# Refining a minibinder against a Brachyspira acetyltransferase

The surface this binder covers on its target, an acetyltransferase from Brachyspira, has three parts: an aromatic patch on and beside the strands, a neighbouring loop rich in amide side chains, and a helical stretch bearing lysine and arginine. The binding effects and structures described here are computational predictions, not measurements.

Target sequence: MNNIILQDVKKEDISIFKNKLQESFIFGAQNYFGKDITDKIPEEKDIDESLNTNGTYSYHLILDNKKVGGTIVEINDKTNHNELHFFFIYPEHQNKKIGYLSWKAIENKYPKTKIWTCYTPYFEKRNINFYVNKCGFHIVAFYNQYNKLEGIDSGPEEFFKFEKVINK

Starting binder, 85 residues: NDEIEKLLSEAFELASKISGEEALQYFQSFLEVIFFFIYFFFFDDDDDDDDDDDDEDDDVKIILEMLKFLLRQLEEFLEEQEKKQ

This is the structural model for those sequences.
């Protein structure tokens, strides 16, 4: 079984890491909305907010000494309610096995976690299927302009909040 | 799928009892997302990105998850609506 290694994103890598994140999300969005989408999504300011939030950690996903994706997680040591801010596999490396192994590596790195939370745009069917059917997440909220999440002022109008409750 | 149709029918019935434009818009938007998924799961072949043979069961599971969550939200909203009357 191939092992995914979580490698800290260093300061000199941050710009490339953000570009790869945006490329991976744009690739997904183009599958659903067409190739004429040129807007950077998520916006760099949203990525920077995650990078600058206290308690966040950024990792390259490494398989066979190659970067295949990345993640930003927020860890709360007081509650052990942790958040997956971003999780992406590079378009050229996307498959179910790499995604699942990468999630398990994250989950195993933070074994004290009681609840994992993530948010996904409504149109990301592949990611929703992955979180629900492969990772064991459940839908716990739906947001739109009539039920807004505080602090969100850009991105898709409709999105879901997912939780995975860790039972030991 | 008979369970999907049943839950959709229940959701429409509960939604018909909503009082208030913002609440109605919220639940209509949620229903539209569910119909988006039903449409693309049953009419869009570009969705496959892995070798797993149970993708149709996975799609139904997602739609049921959304519908069950929607129904819970509708019931909670209507209970709160009745308290204010």
């Amino acid at each position: 079984m191939n092992n995914i290694i979580l490698q800290d994103v260093k300061k000199e890598d941050i710009s490339i890491f953000k570009n790869k994140l945006q490329e991976s999300f744009i690739f997904g969005a183009q599958n659903y909305f067409g190739k004429d989408i040129t807007d950077k999504i998520p916006e760099e300011k949203d990525i920077d907010e995650s990078l600058n939030t206290n308690g966040t950690y950024s990792y390259h996903l490494i398989l066979d000494n190659k970067k295949v994706g990345g993640t930003i997680v927020e860890i709360n040591d007081k509650t052990n309610h942790n958040e997956l801010h971003f999780f992406f596999i590079y378009p050229e490396h996307q498959n179910k096995k790499i995604g699942y192994l990468s999630w398990k590596a994250i989950e195993n790195k933070y074994p004290k976690t009681k609840i994992w939370t993530c948010y996904t745009p409504y149109f990301e069917k592949r990611n929703i299927n992955f979180y629900v059917n492969k990772c064991g997440f459940h839908i716990v909220a739906f947001y739109n302009q009539y039920n807004k999440l505080e602090g969100i002022d850009s991105g898709p109008e409709e999105f879901f909040k997912f939780e995975k409750v860790i039972n030991k | 799928n008979d369970e999907i149709e049943k839950l959709l029918s229940e959701a429409f019935e509960l939604a018909s009892k909503i009082s208030g434009e913002e609440a109605l818009q919220y639940f209509q938007s949620f229903l539209e997302v569910i119909f988006f998924f039903i449409y693309f799961f049953f009419f869009d072949d570009d969705d496959d990105d892995d070798d797993d043979d149970d993708d149709e069961d996975d799609d139904v599971k997602i739609i049921l998850e959304m519908l069950k969550f929607l129904l819970r939200q509708l019931e909670e909203f209507l209970e709160e609506q009745e308290k204010k009357q």

The binder's helix 2 runs from the target's loop (N144 to N147), across its aromatic patch (Y122, F142, F160), to its K125. Helix 3 lies against target residues I128 to A141, and an acidic loop joins the two helices. Each variant is built on the running best, initially the starting design, and compared with it.

## Q25A and K61S

With Q25A and K61S applied, binding to the target is predicted to be maintained. In helix 2, alanine rests against the target's Y146 as glutamine did. In helix 3, K61 only grazed the target's N133, whereas serine hydrogen-bonds to it, and the binder's M66 loses touch with the target's I139. These changes may be minor or may cancel. Neither replacement is kept.

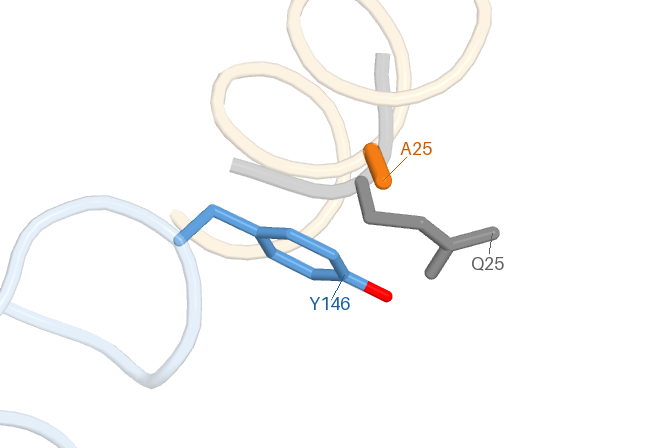
Q25A beside the target's Y146, with the old side chain in gray, the new one in orange and target residues in blue. Dashes in these pictures mark polar contacts in a single prediction; the discussion ignores those that don't recur across predictions.

## E22Q and Y26F

Relative to the running best, the variant with E22Q and Y26F is expected to bind about the same. Both sit in helix 2. Q22 still leans on the target's Y146. F26 keeps the ring contacts with the target's F142, N144 and N147 but, lacking a hydroxyl, gives up the hydrogen bond to the F142 backbone. That bond appears dispensable in this pair, which is not retained.

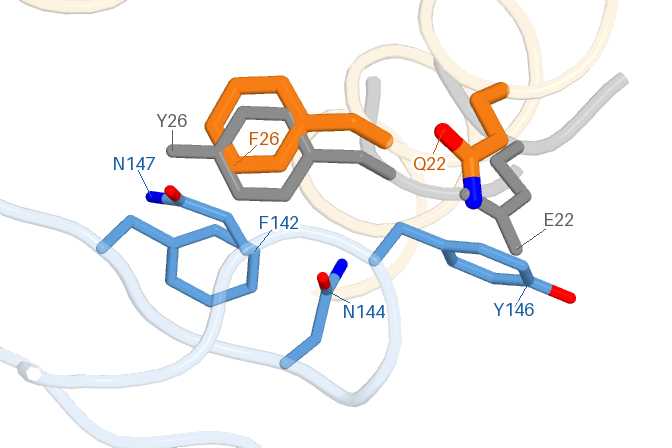
Y26F and E22Q with the target's F142, N144, Y146 and N147.

## D46F

Our model suggests that D46F does not affect recognition of the target. Neither side chain at this loop position makes a lasting contact, so the added ring seems to have nothing to bury itself against. D46 stays.

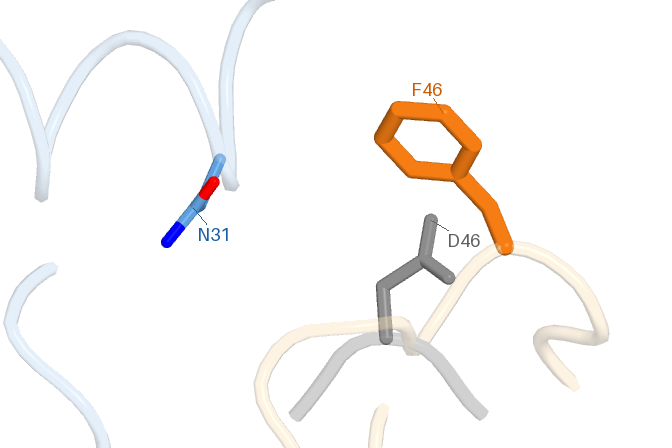
D46F near the target's N31, with the old binder laid onto the new pose.

## D47A

Predicted binding after D47A remains comparable. This loop residue has no persistent partner on the target before or after, which may be why removing its charge matters little. The running best is unchanged.

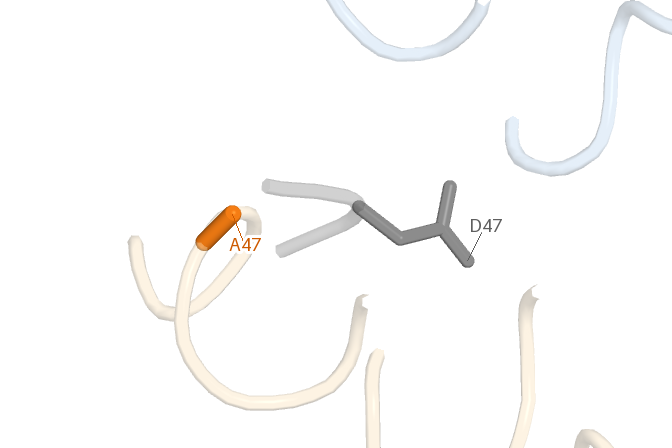
D47A, with the old binder laid onto the new pose and no target residue close enough to draw.

## S29E

Relative to the running best, S29E is expected to make the design a better binder of the target. In helix 2, serine hydrogen-bonded to the target's N144 and E158. Glutamate keeps the N144 bond, adds one to Q145 and lies against Y146. Its longer reach into the target's loop plausibly outweighs the cost of bringing a negative charge near E158. S29E is carried forward.

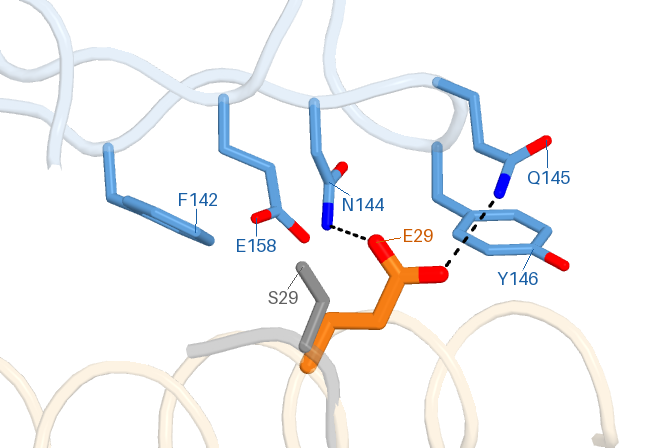
S29E with the target's F142, N144, Q145, Y146 and E158.

## D49E

With D49E applied, predicted binding is unchanged. The loop aspartate formed a salt bridge with the target's R126, while glutamate finds no regular partner. Meanwhile the binder's F40 picks up the target's Y32 and K125. Either this compensates, or a salt bridge from a presumably mobile loop is worth little. D49 stays.

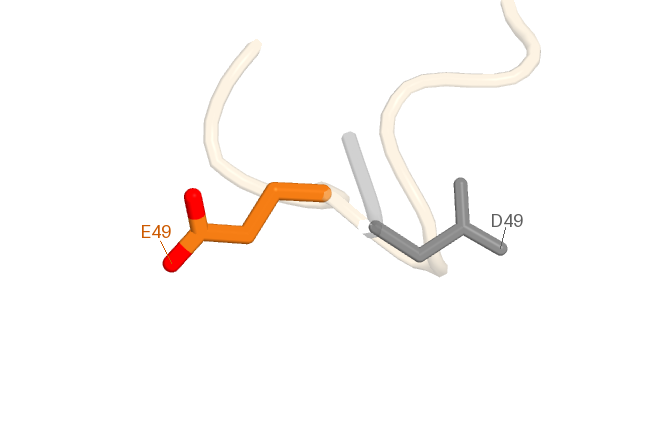
D49E, with the old binder laid onto the new pose and no target residue within drawing range.

## E29Q and D51E

The variant with E29Q and D51E is predicted to bind about as well as the running best. Q29 keeps the target's N144 and Y146, losing both the Q145 hydrogen bond and the repulsion from E158. In the binder's loop, E51 leaves the target's K96, which pairs with the binder's D54 instead. Length and hydrogen bonding may therefore matter more than charge at position 29, though the second replacement clouds the comparison. Neither is adopted.

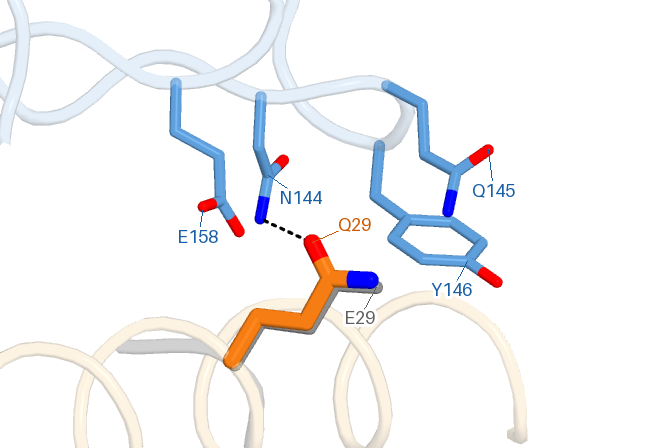
E29Q with the target's N144, Q145, Y146 and E158.

## Q25S and D51R

Our model suggests that Q25S and D51R together leave recognition of the target unaffected. Serine still touches the target's Y146, again hinting that a small residue suffices at position 25. R51 drops the contact with the target's K96, and the binder's D49 parts from the target's R126, at no apparent net cost. The pair is set aside.

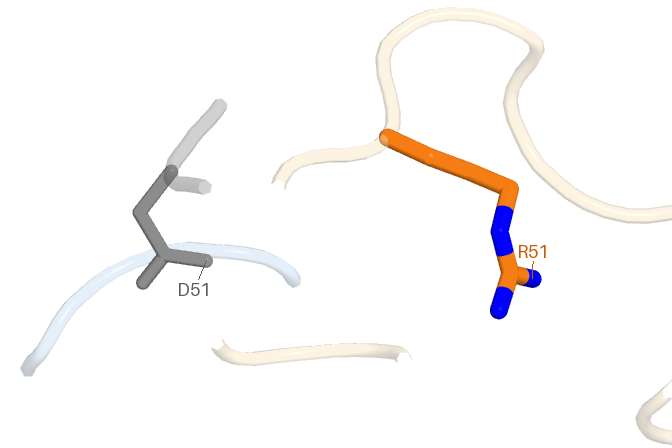
D51R, with the old binder laid onto the new pose and no target residue near enough to show.

## D51R

Computed binding after D51R alone remains comparable. The aspartate lay against the target's K96, whereas arginine comes near the like-charged K125. Tolerance of a charge reversal suggests that this loop position contributes little. The running best still carries only S29E.

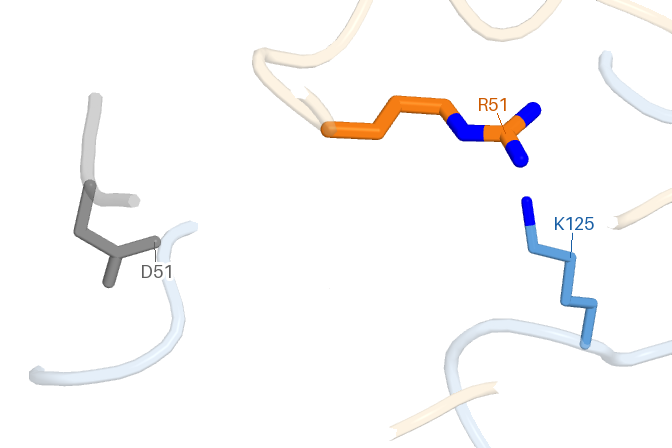
D51R and the target's K125, with the old binder laid onto the new pose.

## E22Y

Relative to the running best, E22Y yields a poorer predicted binder. Tyrosine rests on the target's Y146 just as glutamate did. The salt bridge between the binder's D49 and the target's R126 disappears, but other variants lose it without penalty, so the contacts do not explain the decline. E22 stays.

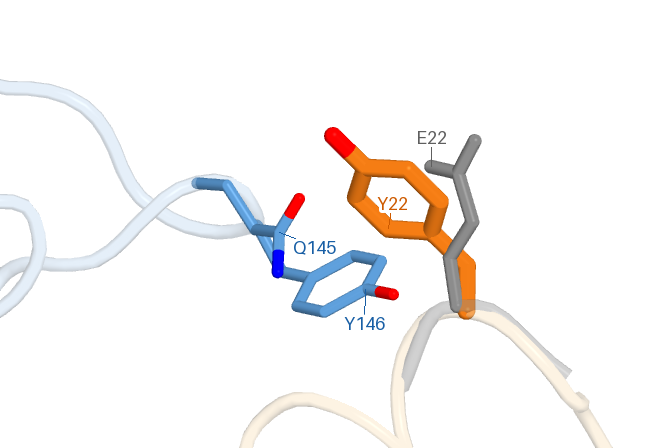
E22Y beside the target's Q145 and Y146.

## E65K

With E65K applied, modelled binding to the target is reduced. From helix 3, glutamate hydrogen-bonded to the target's H138 and lay against H138 and I139. Lysine turns to the target's V132 and hydrogen-bonds to N133. Leaving the strand seems to cost more than these contacts repay, and a positive charge may be ill suited so near the target's K134. E65 is retained.

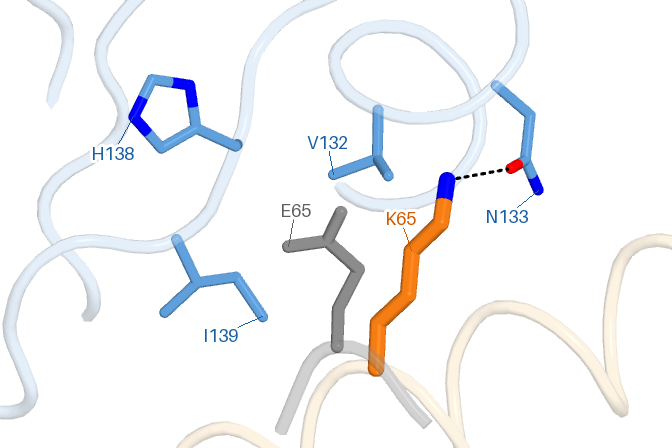
E65K with the target's V132, N133, H138 and I139.

## V33A

Relative to the running best, the V33A variant is predicted to bind worse. This helix 2 valine nestles among the target's Y122, F142 and F160. Alanine no longer reaches F160, and the binder's F37 slips off Y122. Removing the valine's methyl groups likely leaves the aromatic patch underfilled. V33 stays.

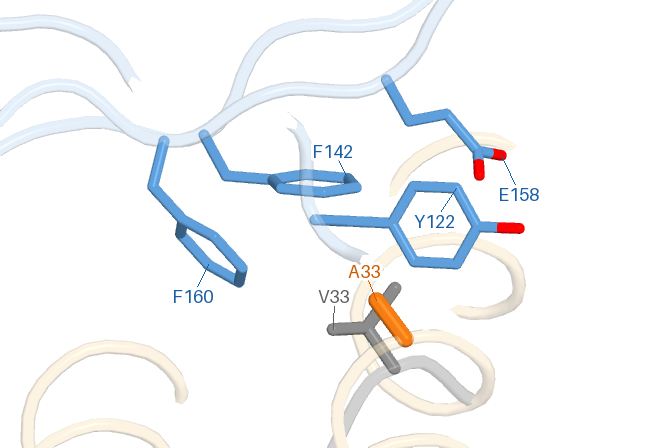
V33A with the target's Y122, F142, E158 and F160.

## Y26H and F36E

Our model suggests that Y26H and F36E together enhance recognition of the target. Histidine keeps tyrosine's contacts with the target's F142, N144, Y146 and N147, and exchanges the bond to the F142 backbone for hydrogen bonding with N144. Further along helix 2, position 36 trades packing on the target's Y122 and F123 for a salt bridge with K125. The binder's F40 also settles against the target's Y32, K125 and R126.

Both new side chains suit their polar neighbours, but neither is tested alone, so the credit cannot be divided. Both join S29E in the running best.

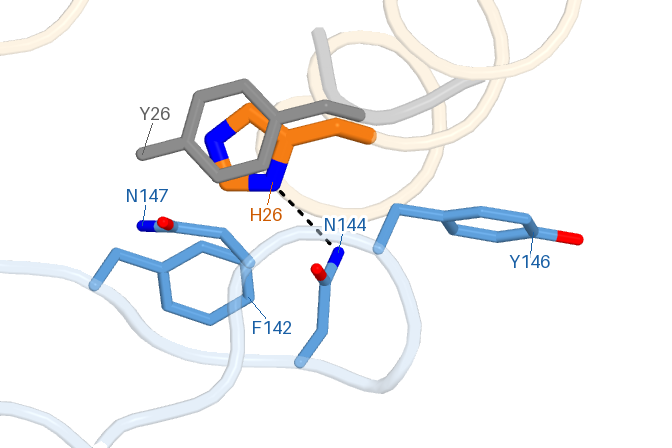
Y26H with the target's F142, N144, Y146 and N147.

## F40L

Predicted binding deteriorates after F40L. Phenylalanine in helix 2 spanned the target's Y32, K125 and R126, while leucine reaches only K125. A broad ring can lie against both an aromatic neighbour and long basic side chains, which may be what the smaller leucine cannot reproduce. F40 is kept.

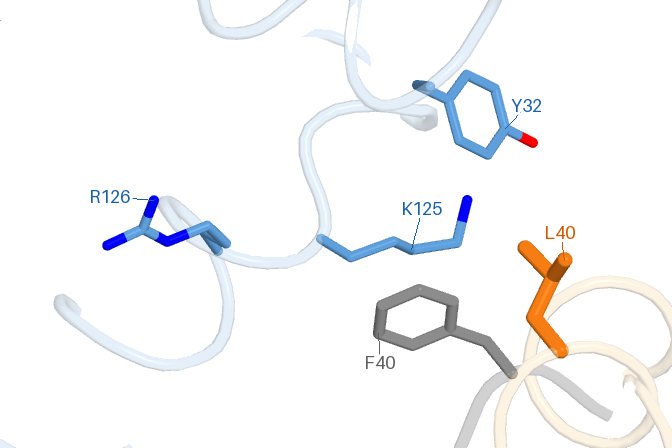
F40L with the target's Y32, K125 and R126.

## E36R

Relative to the running best, E36R makes the design a far poorer binder in the prediction. The salt bridge to the target's K125 is gone, and arginine merely brushes Y122. The binder's F40, D59 and I62 also lose the target's R126, N129 and V132, respectively. A positive charge facing this basic stretch probably unsettles the wider interface. This argues against arginine here, without showing how much glutamate gains over the original phenylalanine. E36 stays.

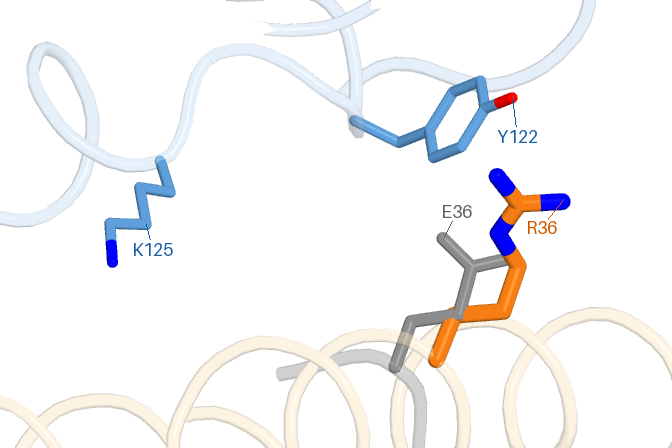
E36R with the target's Y122 and K125.

## E22H

With E22H applied, binding is expected to hold steady. Histidine stays against the target's Y146 and adds a hydrogen bond to its backbone, while the binder's D54 loses a salt bridge to the target's K96. An extra hydrogen bond need not bring a net gain, perhaps because exposed groups bond to water just as well. The replacement is not kept.

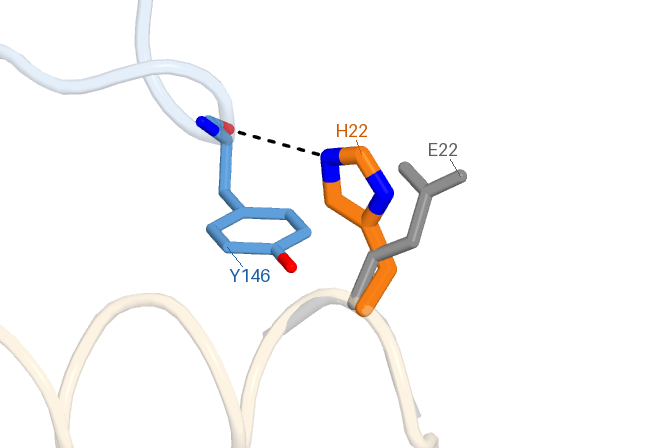
E22H beside the target's Y146.

## F30R and F41L

The variant with F30R and F41L is predicted to bind far worse than the running best. In helix 2, F30 lay on the target's F142 and F160, and F41 on its K125. The variant cannot be placed reliably on the target, so its new contacts are unknown. Forcing a charge onto the aromatic patch is a plausible cause, but F41L may contribute. Both are discarded.

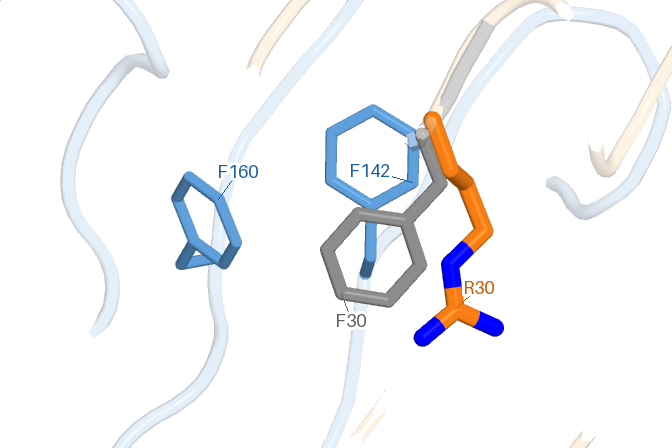
F30R with the target's F142 and F160.

## F30L

Our model suggests that F30L enhances recognition of the target. Leucine keeps the contacts with the target's F142 and F160. The binder's F41, E65 and F69 newly meet the target's N129, V132 and F142, respectively, although a few polar contacts lapse, including the H26 backbone bond to the target's N144. A smaller side chain that is still hydrophobic may let both helices seat more snugly. F30L is carried forward.

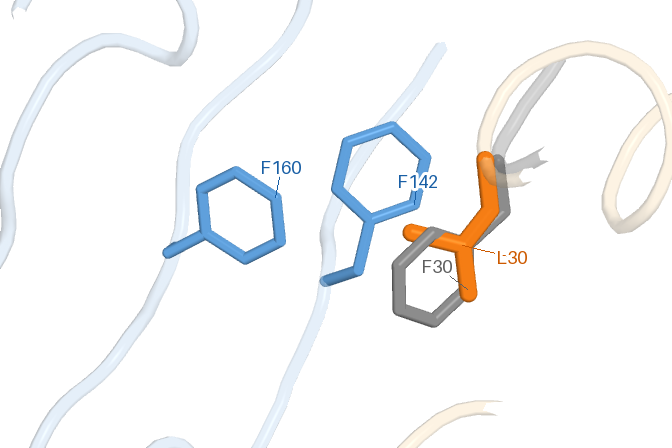
F30L with the target's F142 and F160.

## The best design

The best design combines Y26H, S29E, F30L and F36E, all in helix 2. It is predicted to bind far better than the starting design, and its interface is modelled with confidence.

Final binder: NDEIEKLLSEAFELASKISGEEALQHFQELLEVIFEFIYFFFFDDDDDDDDDDDDEDDDVKIILEMLKFLLRQLEEFLEEQEKKQ

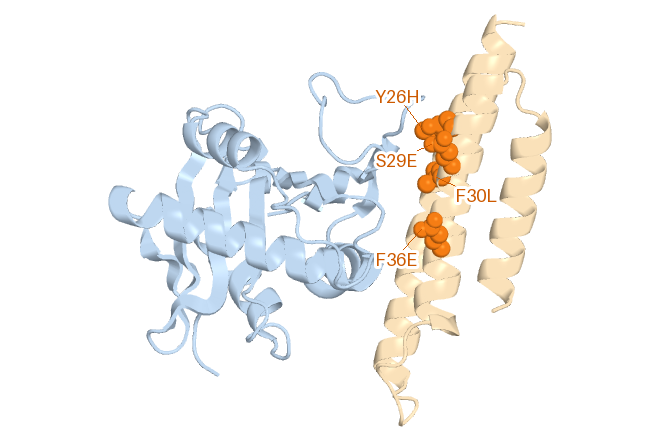
The whole final complex, with the target in pale blue, the binder in pale orange and side chains that differ from the start as orange spheres.

## What this target wants from a binder

The predictions favor a close hydrophobic fit on the target's Y122, F142 and F160. That means leucine over phenylalanine at binder position 30 and valine over alanine at 33. The binder's M66 and F69 also cover this patch, though they are untested.

At the target's N144 loop, the predictions favor a long polar side chain at binder position 29: glutamate, or possibly glutamine. Histidine at 26 is favored in combination with glutamate at 36, which pairs with the target's K125. The predictions also favor phenylalanine's broad ring at position 40 and glutamate at 65, lying along the target's strand at I139.

The predictions disfavor arginine at binder position 36, lysine at 65, tyrosine at 22, and arginine at 30 paired with leucine at 41. The replacements tried at 25, at 61 and in the acidic loop make little predicted difference, so these positions appear to offer more freedom than gain.